# Nanobody edits at the surface of holo-[acyl-carrier-protein] synthase

The nanobody covered a patch of holo-[acyl-carrier-protein] synthase formed by helices and neighboring strands, where hydrophobic side chains lay among charged ones. All structures and binding effects described here were predicted by computer, and none was measured in a laboratory.

Target sequence: MSIIGIGCDIIDLNRLNNVFKKFGKKFLKKILSKNELNEFLKTKNKINFIGKRFVIKEAASKSIGTGFQNGINFKSFELSHDKYGKPNIIFLKKAKKIFNKLKIKYVHVSITDEKKYIFAVIIIER

Starting binder sequence: QVQLVESGGGMVQPGGSLRLSCAASGFTLSNYDMSWVRRAPGKGPEWVSTIDRLIGSTSYADSVKGRFTISRDNAKNTLYLQMNSLKPEDTALYYCTASNHFFDLRDIGFYQYWGQGTQVTVSS

The two are predicted to dock like this:
Amino acid sequence: MSIIGIGCDIIDLNRLNNVFKKFGKKFLKKILSKNELNEFLKTKNKINFIGKRFVIKEAASKSIGTGFQNGINFKSFELSHDKYGKPNIIFLKKAKKIFNKLKIKYVHVSITDEKKYIFAVIIIER
Amino acid sequence: QVQLVESGGGMVQPGGSLRLSCAASGFTLSNYDMSWVRRAPGKGPEWVSTIDRLIGSTSYADSVKGRFTISRDNAKNTLYLQMNSLKPEDTALYYCTASNHFFDLRDIGFYQYWGQGTQVTVSS
Repeated sequence: MSIIGIGCDIIDLNRLNNVFKKFGKKFLKKILSKNELNEFLKTKNKINFIGKRFVIKEAASKSIGTGFQNGINFKSFELSHDKYGKPNIIFLKKAKKIFNKLKIKYVHVSITDEKKYIFAVIIIER
Repeated sequence: QVQLVESGGGMVQPGGSLRLSCAASGFTLSNYDMSWVRRAPGKGPEWVSTIDRLIGSTSYADSVKGRFTISRDNAKNTLYLQMNSLKPEDTALYYCTASNHFFDLRDIGFYQYWGQGTQVTVSS
């Protein structure tokens, strides 16, 4: 068992909110998966919801060494939670192919937030 | 190697127009937030405009809204600033900048890459 990748990212919620206010649904569709869009409709803290998914997907793309290039984008990932509320990142489409090629066995996710910033880290192990 | 090279500066009378260009090399321009920052004589740097890496959203400082237009040509890997209705207060050294951090645009201390600048002088 070995660590094969680490990714992290941090974002400013004020800037994210400005983009969301200006572009609304067009921005959401770029960042959120179909399941996440449905969940977003039920969420009270809208900008925090978007921010967590934004930052974790950037971190995830870094952990596999691609960033957002070669068909990897925000919709290549989906954030979910287990029955205890623990965050889990799902790799989709081309990102899933890379996940399988790297033979990733464990994915560790941690997210922390303050009102202005959200920070996330992902560690992938084989 | 990342390199940003500005051009298109010069001297112009009040009310005139200039178009600045910034040729980027060593990276794909659309993967970065691309900004113009200016430094007027005797003053600190001031954020002017940004086109973001997410959806190409443009933002402007209040002092230039309606007069300046930021744009990019991804095929040419080049950033532009169209400056219309120029005022003496727009006299400054204009820098092309790039960042992939998603911070407040006015926090220019976090900007990663900077060109050498091109001088714009507006005087009668």

Residues are numbered sequentially along each chain, not by an antibody scheme. In the starting model, the binder's CDR1 reached target R15, CDR2 lay against helical residues including F23, F54 and E58, and CDR3 ran beside the target strand carrying I10 to D12. Each mutant was made from the running best and compared with it.

## 1. D33Q and F103H

Binder D33, in CDR1, formed a salt bridge with target R15. F103, in CDR3, rested on target I10 and Y117, with a backbone hydrogen bond to R15.

The mutant ranked lower and was dropped. It had no reliable pose, so the loss of the charge pair or of hydrophobic packing was only a possible cause.

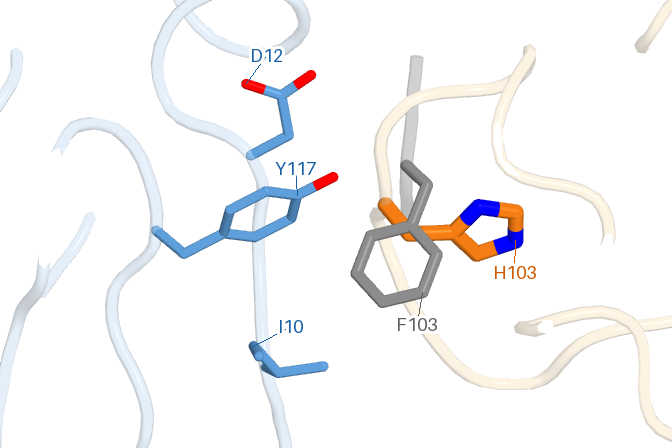
F103H beside target I10, D12 and Y117, with the old side chain in gray, the new one in orange and target residues in blue. Throughout, dashed lines are the polar contacts of just the one model drawn; some don't hold up in repeat predictions, and the text doesn't count them.

## 2. F102L

In CDR3, binder F102 nestled among target I11, R15, L16 and F54, and its backbone hydrogen-bonded to that of D12.

This edit was predicted to be harmful and was not kept. The binder's placement became uncertain, perhaps because the smaller leucine filled this largely hydrophobic site less well.

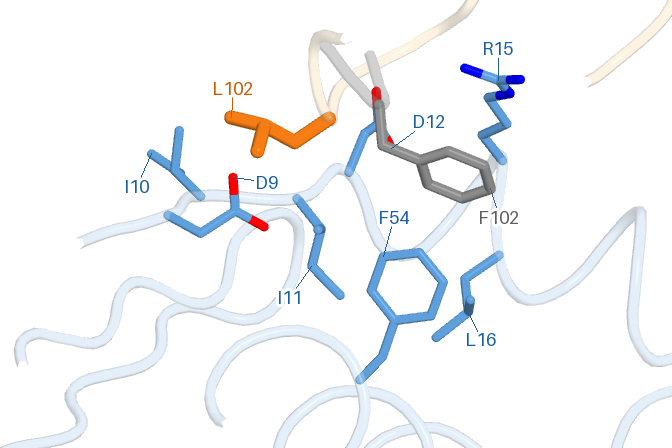
F102L laid onto the earlier pose, among target I11, D12, R15, L16 and F54.

## 3. D52W and F102Y

Binder D52, in CDR2, only grazed target R15 and V19, while F102 occupied the site lined by I11, R15, L16 and F54.

Predicted affinity decreased, and the start remained the running best. No dependable pose emerged. Tryptophan's bulk or a tyrosine hydroxyl in nonpolar surroundings could have been responsible.

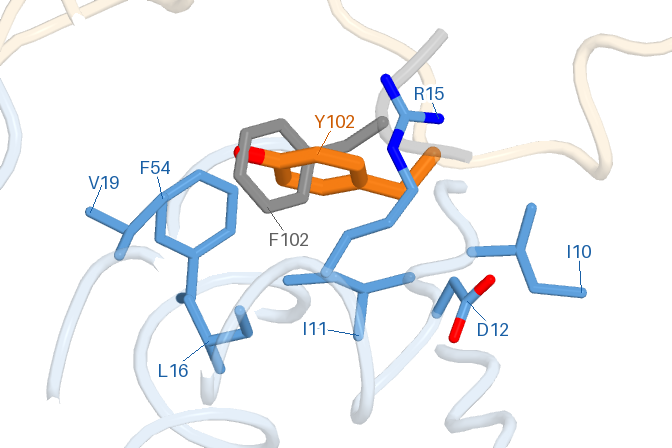
F102Y with target I11, R15, L16, V19 and F54.

## 4. H101I

Binder H101, in CDR3, made only glancing contact with target R15.

The modelled interface improved, and this mutant became the running best. I101 merely brushed target I10 and R15, while binder I55 gained packing against target V19. The direct contacts explained little, though the branched side chain may have steadied the loop.

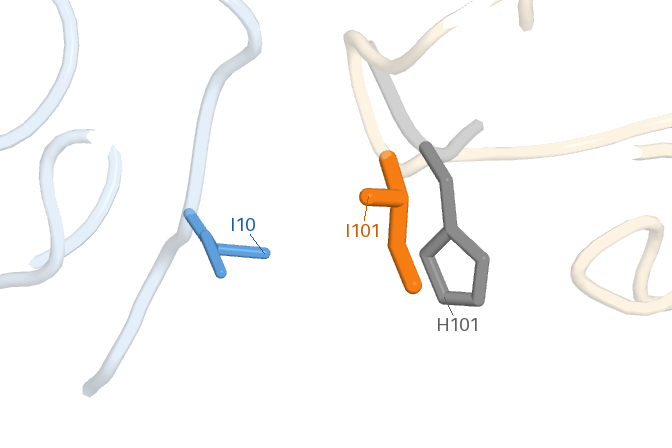
H101I next to target I10.

## 5. D33S and D104S

Binder D33 paired with target R15. D104, in CDR3, made a backbone hydrogen bond to target D12, although their negative charges lay close together.

The pair was predicted to be very damaging and was discarded. The complex could not be modelled with confidence. Any relief of repulsion was apparently outweighed, possibly by losing the R15 salt bridge.

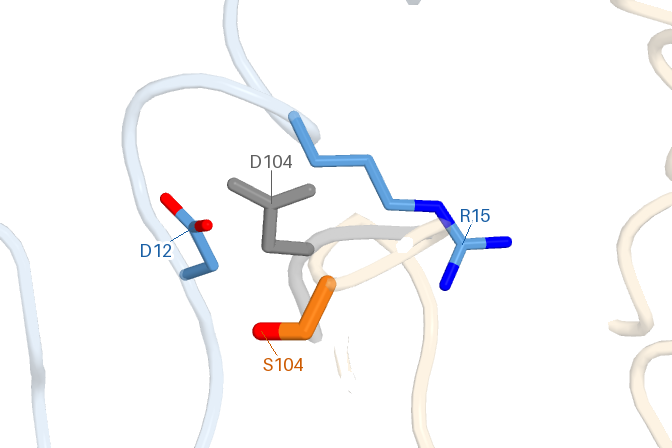
D104S overlaid on the earlier pose, near target D12 and R15.

## 6. F103G and D104L

Binder F103 lay against target I10 and Y117 and made a backbone hydrogen bond to R15, as its neighbor D104 did to target D12.

This mutant ranked far lower and was set aside, with no trustworthy pose to inspect. Removing a ring and a charge together may have disturbed CDR3, but the two effects could not be separated.

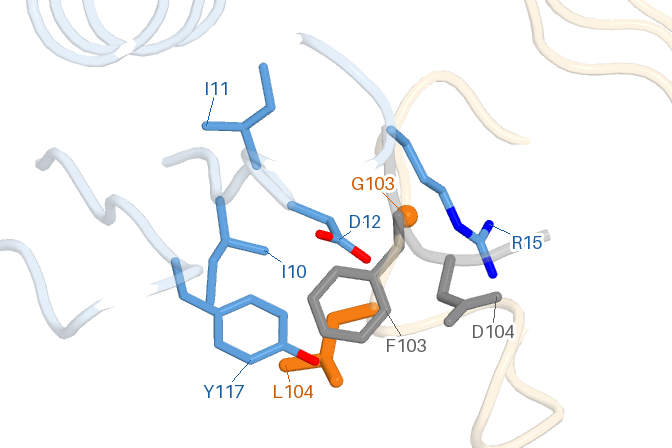
F103G and D104L with target I10, D12, R15 and Y117.

## 7. N100P

Binder N100, in CDR3, scarcely reached target D9.

Predicted affinity decreased sharply, so asparagine stayed. The binder found no well-defined position. With so little contact to lose, a likely cause was proline's restriction of the loop backbone.

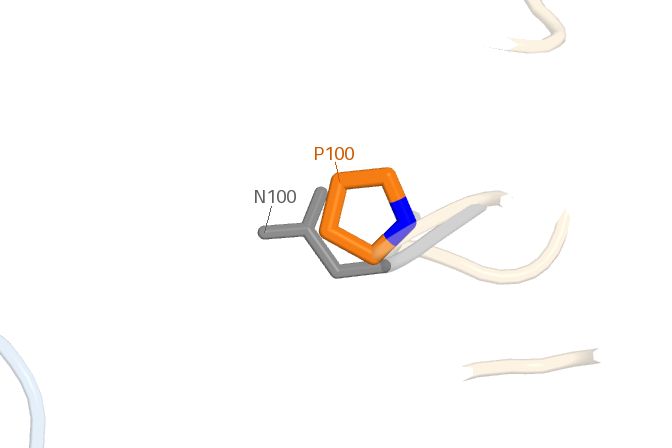
N100P laid onto the earlier pose, with no target residue near enough to draw.

## 8. L54Y

In CDR2, binder L54 packed against target F54 and F74 and made a backbone hydrogen bond to K30.

The modelled interface deteriorated, and leucine was retained. Y54 preserved those contacts and added a hydrogen bond to target E58, but binder I55 lost its packing on target V19. The larger ring may have shifted CDR2 at a cost that the new bond did not repay.

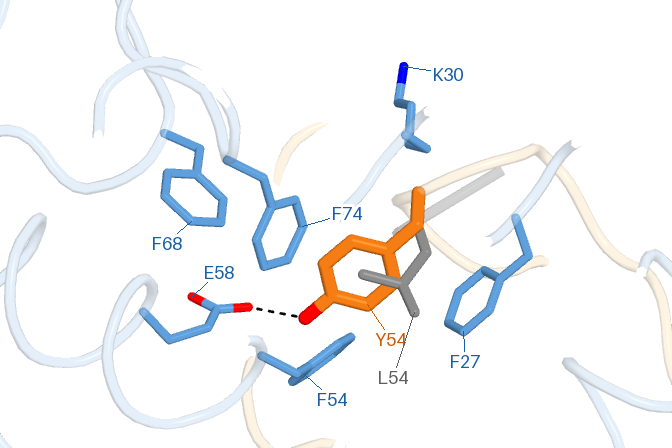
L54Y among target K30, F54, E58 and F74.

## 9. R53Q

Binder R53, in CDR2, formed a salt bridge with E58 on a target helix.

The edit was predicted to be very harmful and went no further. Although the resulting pose was unreliable, this single change suggested that a neutral polar group could not replace the positive charge facing E58.

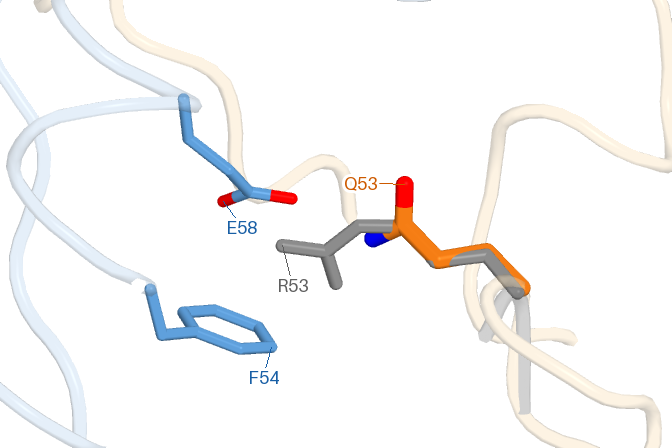
R53Q superimposed on the earlier pose, beside target F54 and E58.

## 10. S57N and D104R

Binder S57, in CDR2, leaned on target F23, and D104 made its backbone hydrogen bond to target D12.

The mutant ranked far below the running best and was rejected. No convincing arrangement was found. Arginine might have been expected to complement D12, but its length, or crowding by asparagine near F23, may have interfered.

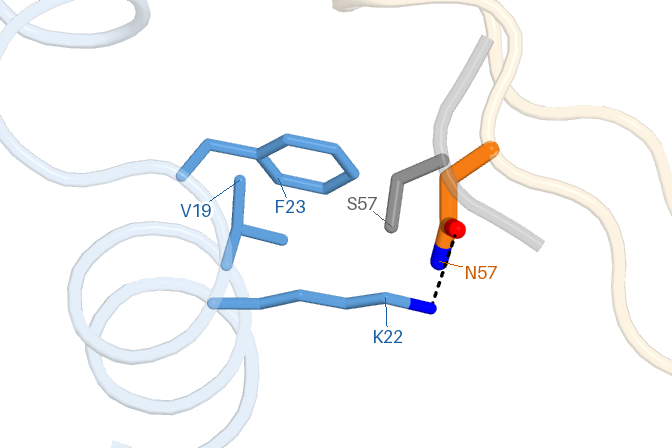
S57N near target V19, K22 and F23.

## 11. R53S and D104G

Binder R53 was salt-bridged to target E58, while D104 sat beside target D12.

A large decrease in predicted affinity left the running best unchanged. The new contacts could not be established. Losing the charge at position 53 was a plausible cause, as with R53Q, and glycine may also have loosened CDR3.

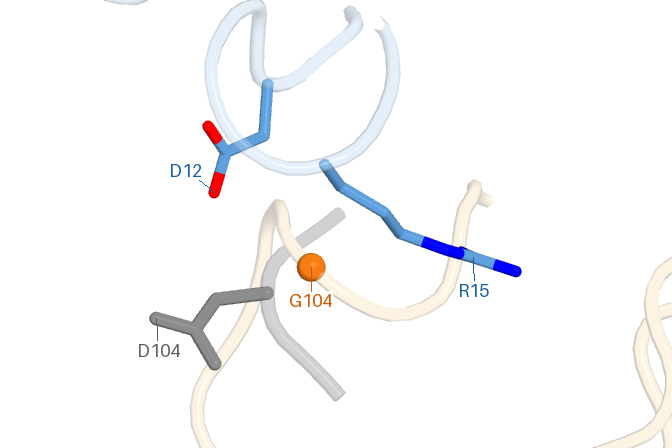
D104G placed on the earlier pose, with target D12 and R15.

## 12. N100R and F103G

Binder N100 lightly touched target D9. F103 covered target I10 and Y117 and hydrogen-bonded through the backbone to R15.

Together the edits were predicted to be advantageous, and both entered the running best. R100 formed a salt bridge with target E58 and packed against F68. G103 gave up the ring's packing but kept the bond to R15. Binder D104 gained a salt bridge with target K116, although binder R106 also brought a like charge near that lysine.

The new charge pairs probably outweighed the lost packing, perhaps helped by glycine's flexibility. Neither edit was tested alone, but the result made D104L the stronger suspect in mutant 6.

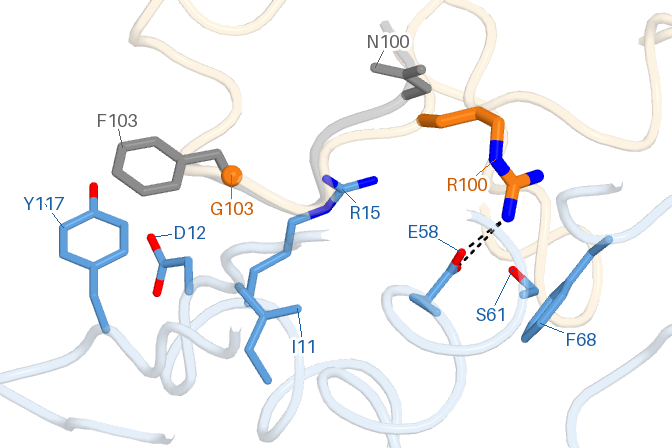
N100R and F103G with target R15, E58, F68 and Y117.

## 13. R53K and F102L

Binder R53 paired with target E58, and F102 sat among target I11, R15, L16 and F54, bonded backbone to backbone with D12.

This combination ranked lower and was not carried forward. K53 kept the salt bridge and touched target F54, while L102 retained the phenylalanine's partners. Elsewhere, binder L54 traded target F74 for V19, R100 reached target K62, and R106 moved away from target K116. These contacts did not clearly explain the decline, though F102L had already been unfavorable alone.

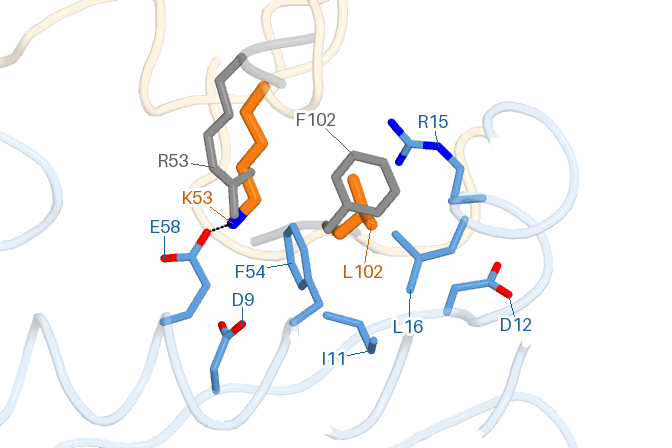
R53K and F102L among target I11, R15, L16, F54 and E58.

## 14. I55F and Y111L

Binder I55, in CDR2, rested on target V19, F23 and K30. Y111, in CDR3, had no persistent contact with the target.

The pair was predicted to be tolerated, ranking about level, and the running best stood. F55 added target K26 and F27 to the isoleucine's partners, while L111 remained unengaged. Binder L54 gained packing on target K30, but S57 lost its contact with target F23. That loss, or an indirect cost of Y111L, may have offset the broader packing.

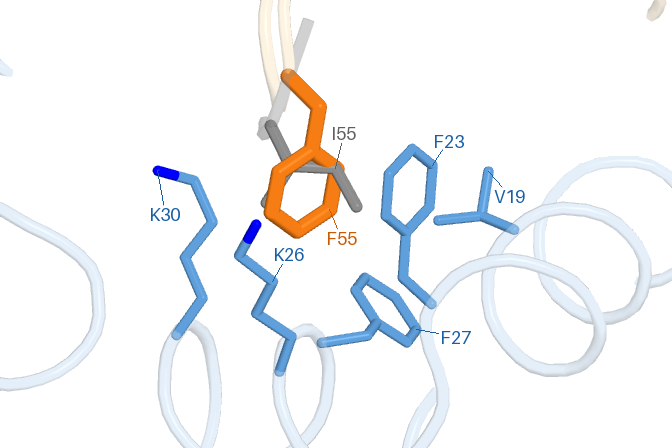
I55F against target V19, F23, K26, F27 and K30.

## 15. N31Y and I55F

Binder N31, in CDR1, just skimmed target F68, and I55 lay on target V19, F23 and K30.

Predicted affinity increased, and both edits were kept. Y31 packed against Q69 in a target loop, and F55 again extended to K26 and F27. Binder S57 gained a hydrogen bond to target K22, F102 reached target V19, and L54 exchanged packing on target F27 for K30. Comparison with mutant 14 pointed toward N31Y, but retaining Y111 could also have mattered.

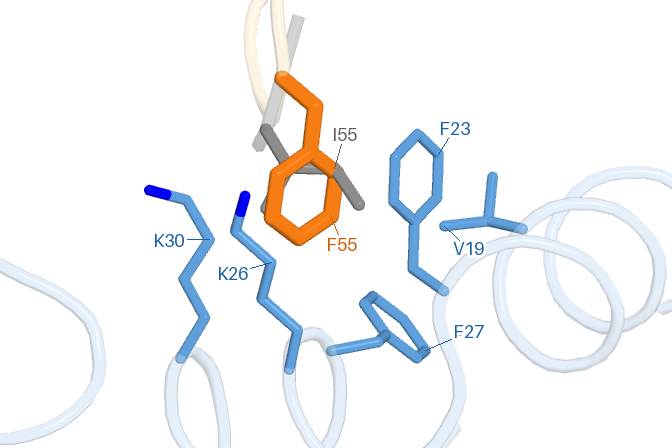
I55F with target V19, F23, K26, F27 and K30.

## What the predictions favor

The overall best was mutant 15, carrying N31Y, I55F, N100R, H101I and F103G. It ranked far higher than the start, and its interface was predicted with moderate confidence.

Final binder sequence: QVQLVESGGGMVQPGGSLRLSCAASGFTLSYYDMSWVRRAPGKGPEWVSTIDRLFGSTSYADSVKGRFTISRDNAKNTLYLQMNSLKPEDTALYYCTASRIFGDLRDIGFYQYWGQGTQVTVSS

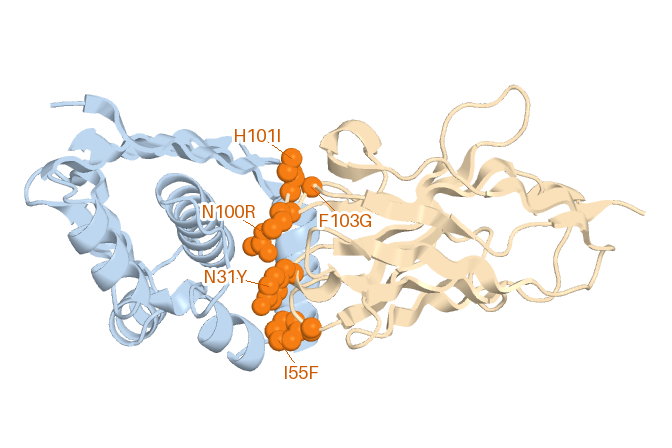
The whole final complex, with the target in pale blue, the binder in pale orange and side chains that differ from the start as orange spheres.

The predictions favored a hydrophobic center flanked by complementary charges. Binder position 102 preferred phenylalanine against target I11, L16 and F54, and position 54 preferred leucine to tyrosine beside target F54 and F74. Isoleucine was better than histidine at 101. Aromatic residues at 31 and 55 were favored together, as were arginine at 100 and glycine at 103. Around the center, binder R53 and R100 paired with target E58, D33 with target R15, and D104 with target K116.

The models argued most directly against a neutral residue at binder position 53, tyrosine at 54, proline at 100 and leucine at 102. They also favored leaving D33 and D104 in place, since every mutant that replaced either ranked lower, although always with a second edit present.